The starting design is an 89-residue helical minibinder against the RQC P-site tRNA stabilizing factor.

Target: MRIDKFLKVSRLVKRRTVAKEMADQGRVKVNDRVVKSSYDVKLGDVIEIGFGTKQLKARVLDLRETTKKAEASDLYELIN

Starting design: NEEEEDEEAFEKFLKELRGMSALEQANELIEEMDASLVLMQNAASRRQYRRYLRRFRLDLEVLERVARESGDPRVRRAVREFRYRLANQ

The predicted pose of the binder on its target:
């Protein structure tokens, strides 16, 4: 699954076009490395988003392509 | 094309907001508008800048509507803050 899609499906980012652009501006890291929007997410990956005053770190728990809002937070766990 | 993608993403975003309280909708919009301002600051071209600015303005129109319909002074304050931030871009 592309990281821009994962960020949208997990609702860590609200719009996929925003997730794509955040990653392509170098604002998304996976395992301490900057990635492009096309990065293929793997289970256990640690995603970091640094965007203005918003910063978060999340470990990928599941790569399920859910559309259900209630299931979105099940795809990751926030860390730090 | 980019315009079509942006319209589709915006419509989906609006659809998700409809089930939320006024304060929840405002918080979602604030997050997105914050993102748009960061993208504008780092835009690689005038074309990208205008794309992000259009997105920000559409979100601001929605936030203004939420402020009017709810009467919540916290939402009105957010509208004023983003207008100020845009003016000082």
């Amino acid at each position: 699954m592309r990281i821009d899609k994962f960020l949208k499906v997990s609702r860590l980012v609200k719009r996929r076009t925003v997730a794509k652009e955040m990653a392509d501006q170098g604002r998304v890291k996976v395992n301490d490395r900057v990635v492009k929007s096309s990065y293929d997410v793997k289970l256990g990956d640690v995603i970091e988003i640094g965007f203005g005053t918003k910063q978060l770190k999340a470990r990928v728990l599941d790569l399920r392509e859910t559309t259900k809002k209630a299931e979105a937070s099940d795809l990751y766990e926030l860390i730090n | 094309n980019e315009e079509e993608e942006d319209e589709e993403a915006f419509e989906k975003f609006l659809k998700e907001l409809r089930g939320m309280s006024a304060l929840e909708q405002a918080n979602e919009l604030i997050e997105e508008m914050d993102a748009s301002l960061v993208l504008m600051q780092n835009a690689a071209s005038r074309r990208q800048y205008r794309r992000y600015l259009r997105r920000f303005r559409l979100d601001l129109e929605v936030l203004e509507r939420v402020a009017r319909e709810s009467g919540d002074p916290r939402v009105r304050r957010a509208v004023r803050e983003f207008r100020y931030r845009l003016a000082n871009q």

Helix 2 supplies much of the interface: E28, E31 and E32 pair with the target's basic K14, K54 and R15, while A35, V38 and L39 gather around target F51. From helix 1, A9 and F13 lie against target R15, and E16 pairs with target K8 and R11. Helix 3 adds salt bridges to target E21 and R15. All structures and binding outcomes here are computed by a model, not measured.

## Mutant 1: E16V, A35Y

Binder E16 pairs with target K8 and R11, and A35 rests on target F51. The double change is predicted to hurt binding badly. No reliable pose emerges, so the cause could be lost salt bridges, a crowded tyrosine or both.

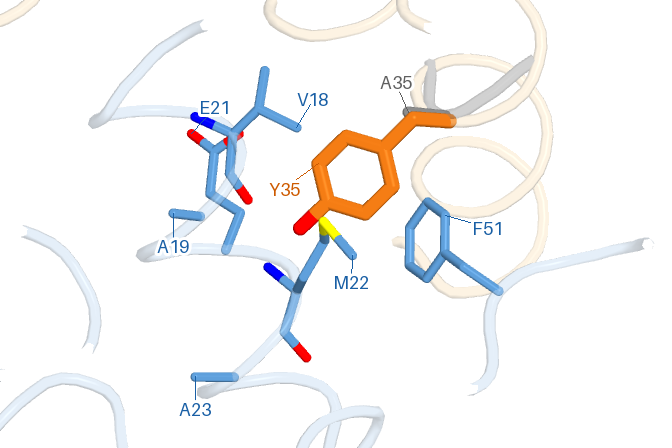
A35Y laid onto the earlier pose, with the old side chain gray, the new one orange and target residues, including V18, M22 and F51, blue. These views use one predicted model apiece and draw its polar contacts as dashes; the discussion ignores those that don't recur across predictions.

## Mutant 2: E28S, A35D

Binder E28 forms a salt bridge with target K14, and A35 touches target F51. This pair is expected to lower affinity sharply. The binder cannot be placed with confidence, but losing an ion pair while pushing a charge against a nonpolar surface is plausibly costly.

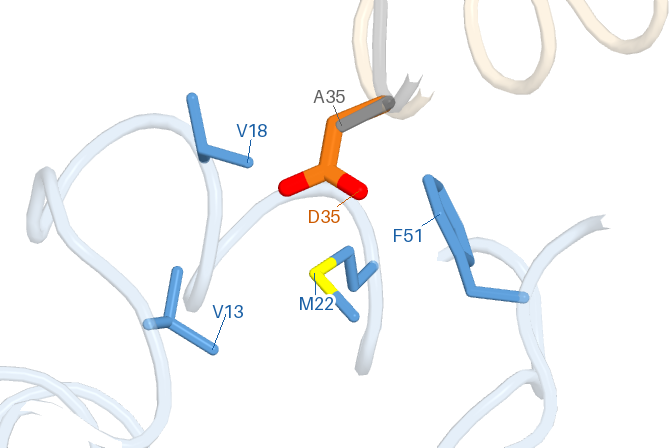
A35D laid onto the earlier pose, near target V13, V18, M22 and F51.

## Mutant 3: A35M, V38F

Binder A35 and V38, a helical turn apart, both contact target F51. What these changes do to predicted binding is weaken it greatly. The pose is uncertain; enlarging both neighbors may overfill the space, though either could be responsible alone.

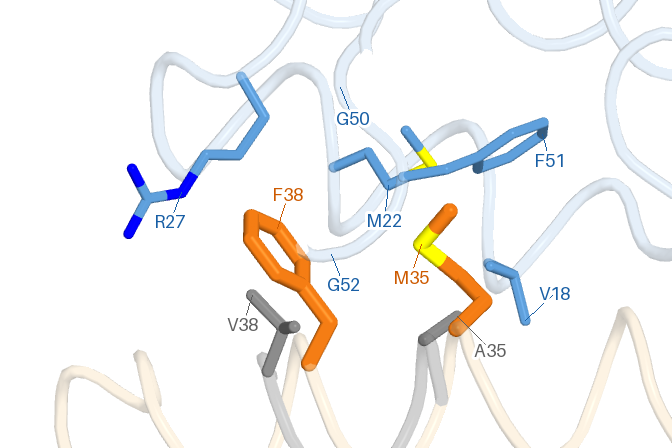
A35M and V38F near target V18, M22, R27 and F51.

## Mutant 4: A35Y, D59Y

Binder A35 meets target F51, and D59 on helix 3 pairs with target R15. The changes severely hurt modelled binding and leave no dependable pose. A second loss involving A35Y casts suspicion on that ring, although removing the acid may also matter.

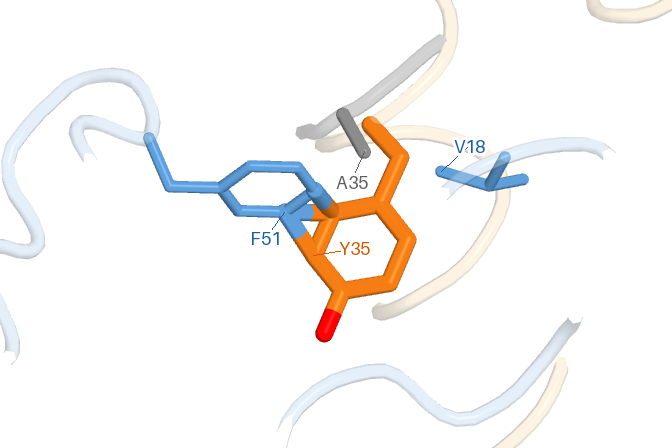
A35Y beside target V18 and F51.

## Mutant 5: K15A, V38F

Binder K15 on helix 1 has no stable target contact, while V38 leans on target F51. Together the changes are expected to lower affinity steeply. The pose is again unresolved, but V38F, shared with mutant 3, is the likelier cause.

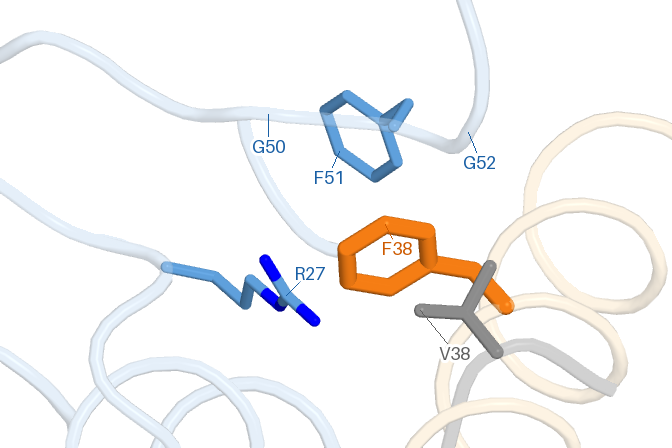
V38F near target R27, G50, F51 and G52.

## Mutant 6: A9E

Binder A9 on helix 1 sits against target R15. The predicted effect of A9E is much stronger binding, and this mutant replaces the starting design as the current lead.

E9 keeps that packing and adds a hydrogen bond to the backbone of target R16, although binder E16 loses its bridge to target K8. Backbone NH groups at the start of a helix often lack partners, so a carboxylate probably suits this spot.

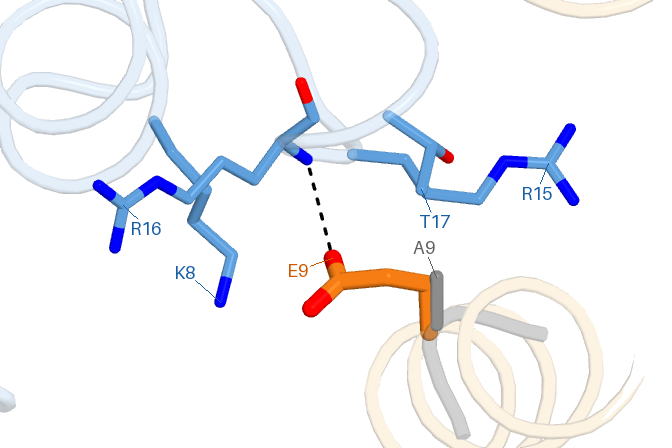
A9E with target K8, R15, R16 and T17.

## Mutant 7: D6L

In the current lead, D6 on helix 1 only grazes target T17. The D6L change is predicted to hurt binding. L6 finds no lasting contact, while binder E9 gains hydrogen bonds to target T17, so the contacts do not explain the loss.

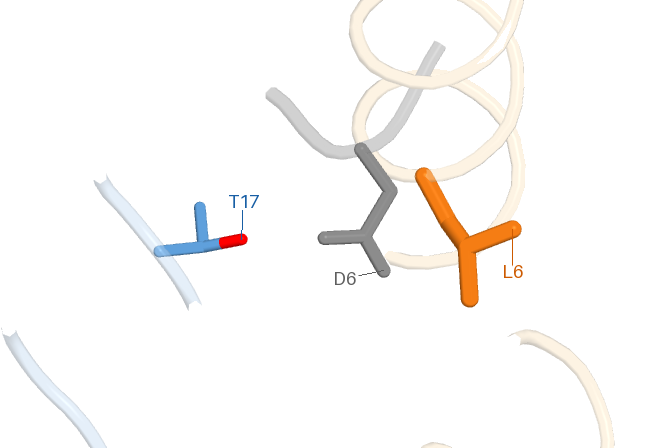
D6L near target T17.

## Mutant 8: E31G

Binder E31 on helix 2 bridges to target K14 and K54. E31G is expected to leave affinity about the same, and it is not carried forward. G31 just brushes target F51; elsewhere, binder E9 bonds to target T17 and binder M20 meets target K69. The two salt bridges appear dispensable, or their loss is offset.

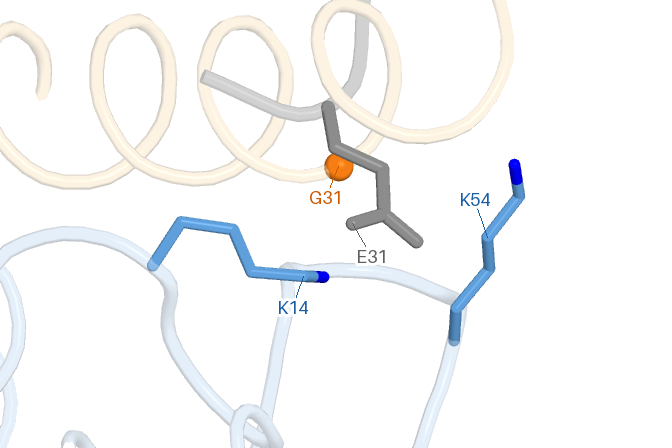
E31G with target K14 and K54.

## Mutant 9: L39G

Binder L39 nestles among target E21, Q25 and F51. What L39G does to computed binding is weaken it drastically. No trustworthy pose remains, probably because glycine removes the nonpolar packing and may also loosen helix 2.

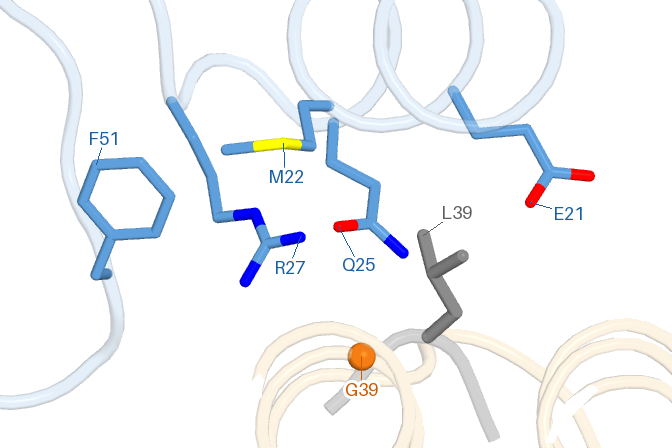
L39G amid target E21, M22, Q25 and F51.

## Mutant 10: K12W, E16Y

On helix 1, K12 lies near the like charge of target K8, and E16 pairs with target R11. These changes are predicted to hurt binding heavily.

Both rings contact target K8 and V9, and Y16 hydrogen-bonds to target R11. However, the salt bridge is gone, and binder E28 and A35 lose their packing on target K14 and F51, respectively. The rings may gain their contacts by unseating helix 2.

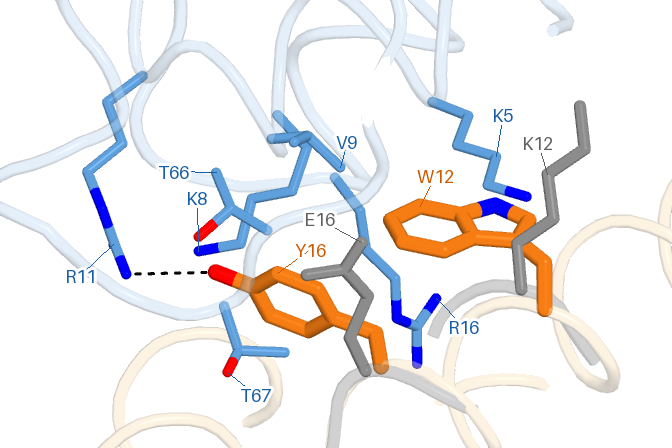
K12W and E16Y near target K5, K8, V9, R11 and T67, with the old binder laid onto the new pose.

## Mutant 11: E31N, A35M

Binder E31 pairs with target K14 and K54, while A35 reaches only target F51. The combination is expected to raise affinity, and it joins A9E in the current lead.

M35 spreads across target V13, V18, M22 and F51, whereas N31 makes only glancing contact. Binder D34 gains packing on target F51, and binder E9 bonds to target T17. Flexible methionine probably fills a hydrophobic pocket, though its effect is not isolated. This also points to V38F as the problem in mutant 3.

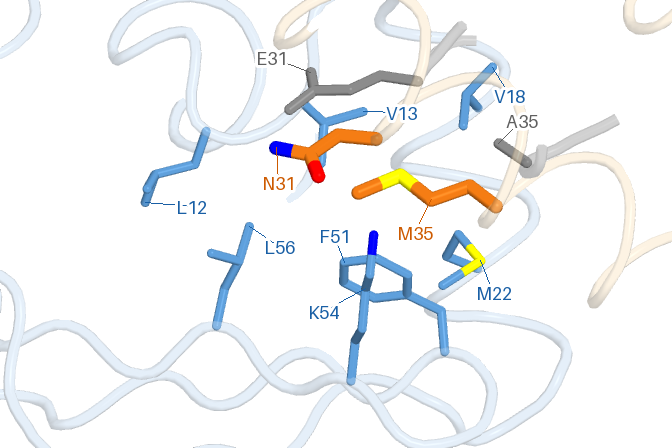
A35M and E31N with target V13, V18, M22, F51 and K54.

## Mutant 12: E32Q, M35F

Binder E32 bonds to the backbone of target K14 and pairs with target R15, while M35 occupies the hydrophobic pocket. The modelled effect is far weaker binding, with no credible pose. A rigid ring may fit poorly, as suspected for tyrosine here, and glutamine cannot keep the salt bridge.

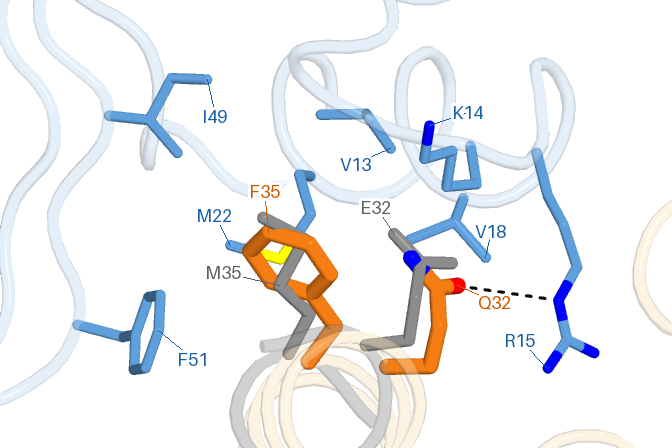
M35F and E32Q near target K14, R15, V18, M22 and F51.

## Mutant 13: F13D, M20Y

Binder F13 covers target K14 and R15, and M20, in a binder loop, skims target K69. The changes are predicted to hurt binding greatly.

D13 pairs with target R15, and Y20 contacts target R11 and K69. Yet target T17 loses its packing with binder E5 and its backbone bond to binder E9. The new polar contacts may not replace an aromatic ring that helps seat helix 1.

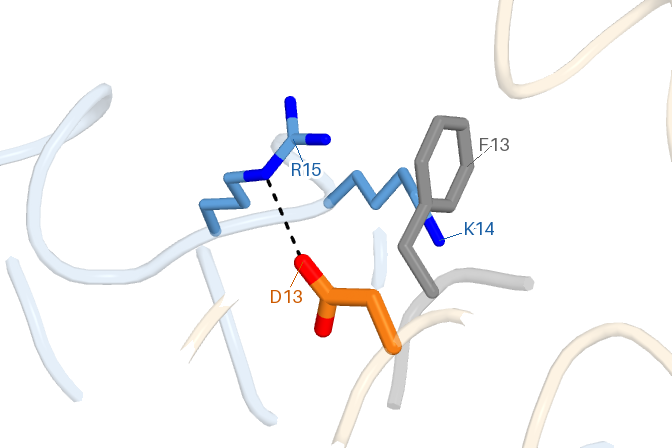
F13D beside target K14 and R15.

## Mutant 14: F10Y

Binder F10 on helix 1 makes only faint contact with target R15. F10Y in the binder is expected to lower affinity sharply. Y10 now presses on target R15, while binder E9 loses both its packing there and its bond to the target R16 backbone. Despite new salt bridges elsewhere, one added hydroxyl seems to dislodge a valuable anchor.

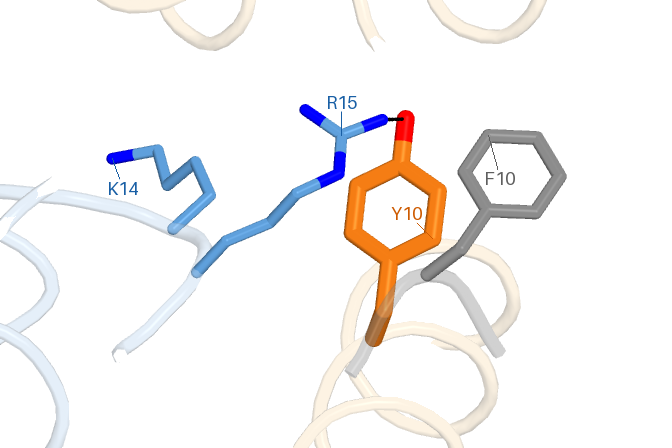
F10Y near target K14 and R15, with the old binder laid onto the new pose.

## Mutant 15: K12E, E28D

Binder K12 has no persistent contact in the current lead, and E28 packs and pairs with target K14. What these changes do to predicted binding is strengthen it, and both are carried forward. E12 forms a salt bridge with target K8, while the shorter D28 retains the same contacts. The charge reversal is the likelier contributor, but neither change is tested alone.

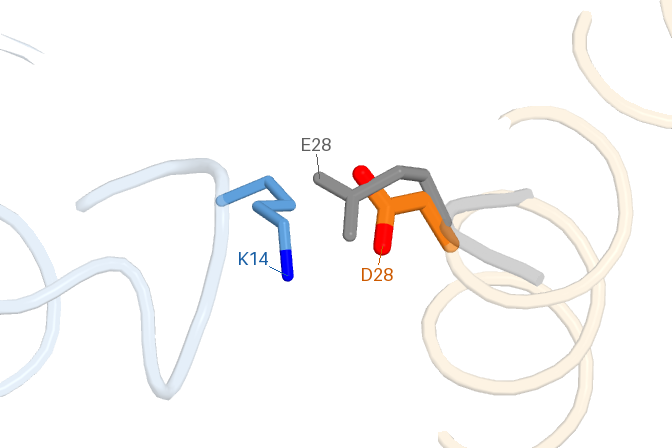
E28D beside target K14.

## Mutant 16: M35A, S45N

Binder M35 contacts target V13, V18, M22 and F51, while the binder's loop residue S45 has no regular partner. The changes hurt modelled binding, so the current lead stands.

A35 reaches only target M22 and F51, and N45 stays unengaged. Binder V38 also loses target F51, and binder D34 its bridge to target K54. An underfilled pocket is the likely reason.

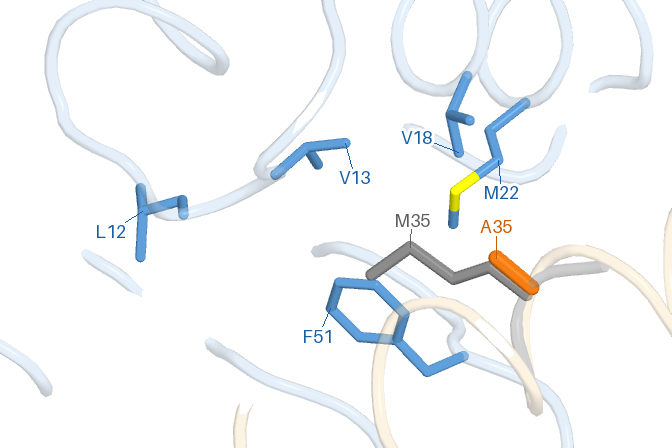
M35A with target V13, V18, M22 and F51.

## The final design

The best design overall is mutant 15, which carries A9E, K12E, E28D, E31N and A35M and is predicted to bind far better than the start.

Final sequence: NEEEEDEEEFEEFLKELRGMSALEQANDLINEMDMSLVLMQNAASRRQYRRYLRRFRLDLEVLERVARESGDPRVRRAVREFRYRLANQ

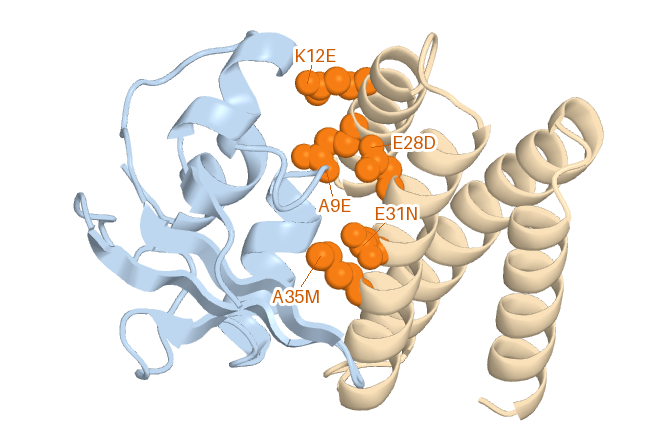
The final complex, with the target pale blue, the binder pale orange and side chains that differ from the start as orange spheres.

The predictions favor a binder that combines acidic anchors with fitted nonpolar packing. Glutamate at binder position 9, bonding to the backbone of target R16 and T17, has the clearest support. Acids at binder positions 12, 16, 28, 32 and 59 complement target K8, R11, K14 and R15, although none is tested alone, and position 31 can do without one. Around target F51, the favored binder residues are a flexible methionine at 35, a compact valine at 38 and leucine at 39. Phenylalanine is best kept at binder positions 10 and 13.

The predictions argue against giving the binder aromatic rings or aspartate at 35, phenylalanine at 38, glycine at 39, leucine at 6, or rings at both 12 and 16. They also disfavor new contacts that come at the expense of the E9 anchor or the packing of helix 2.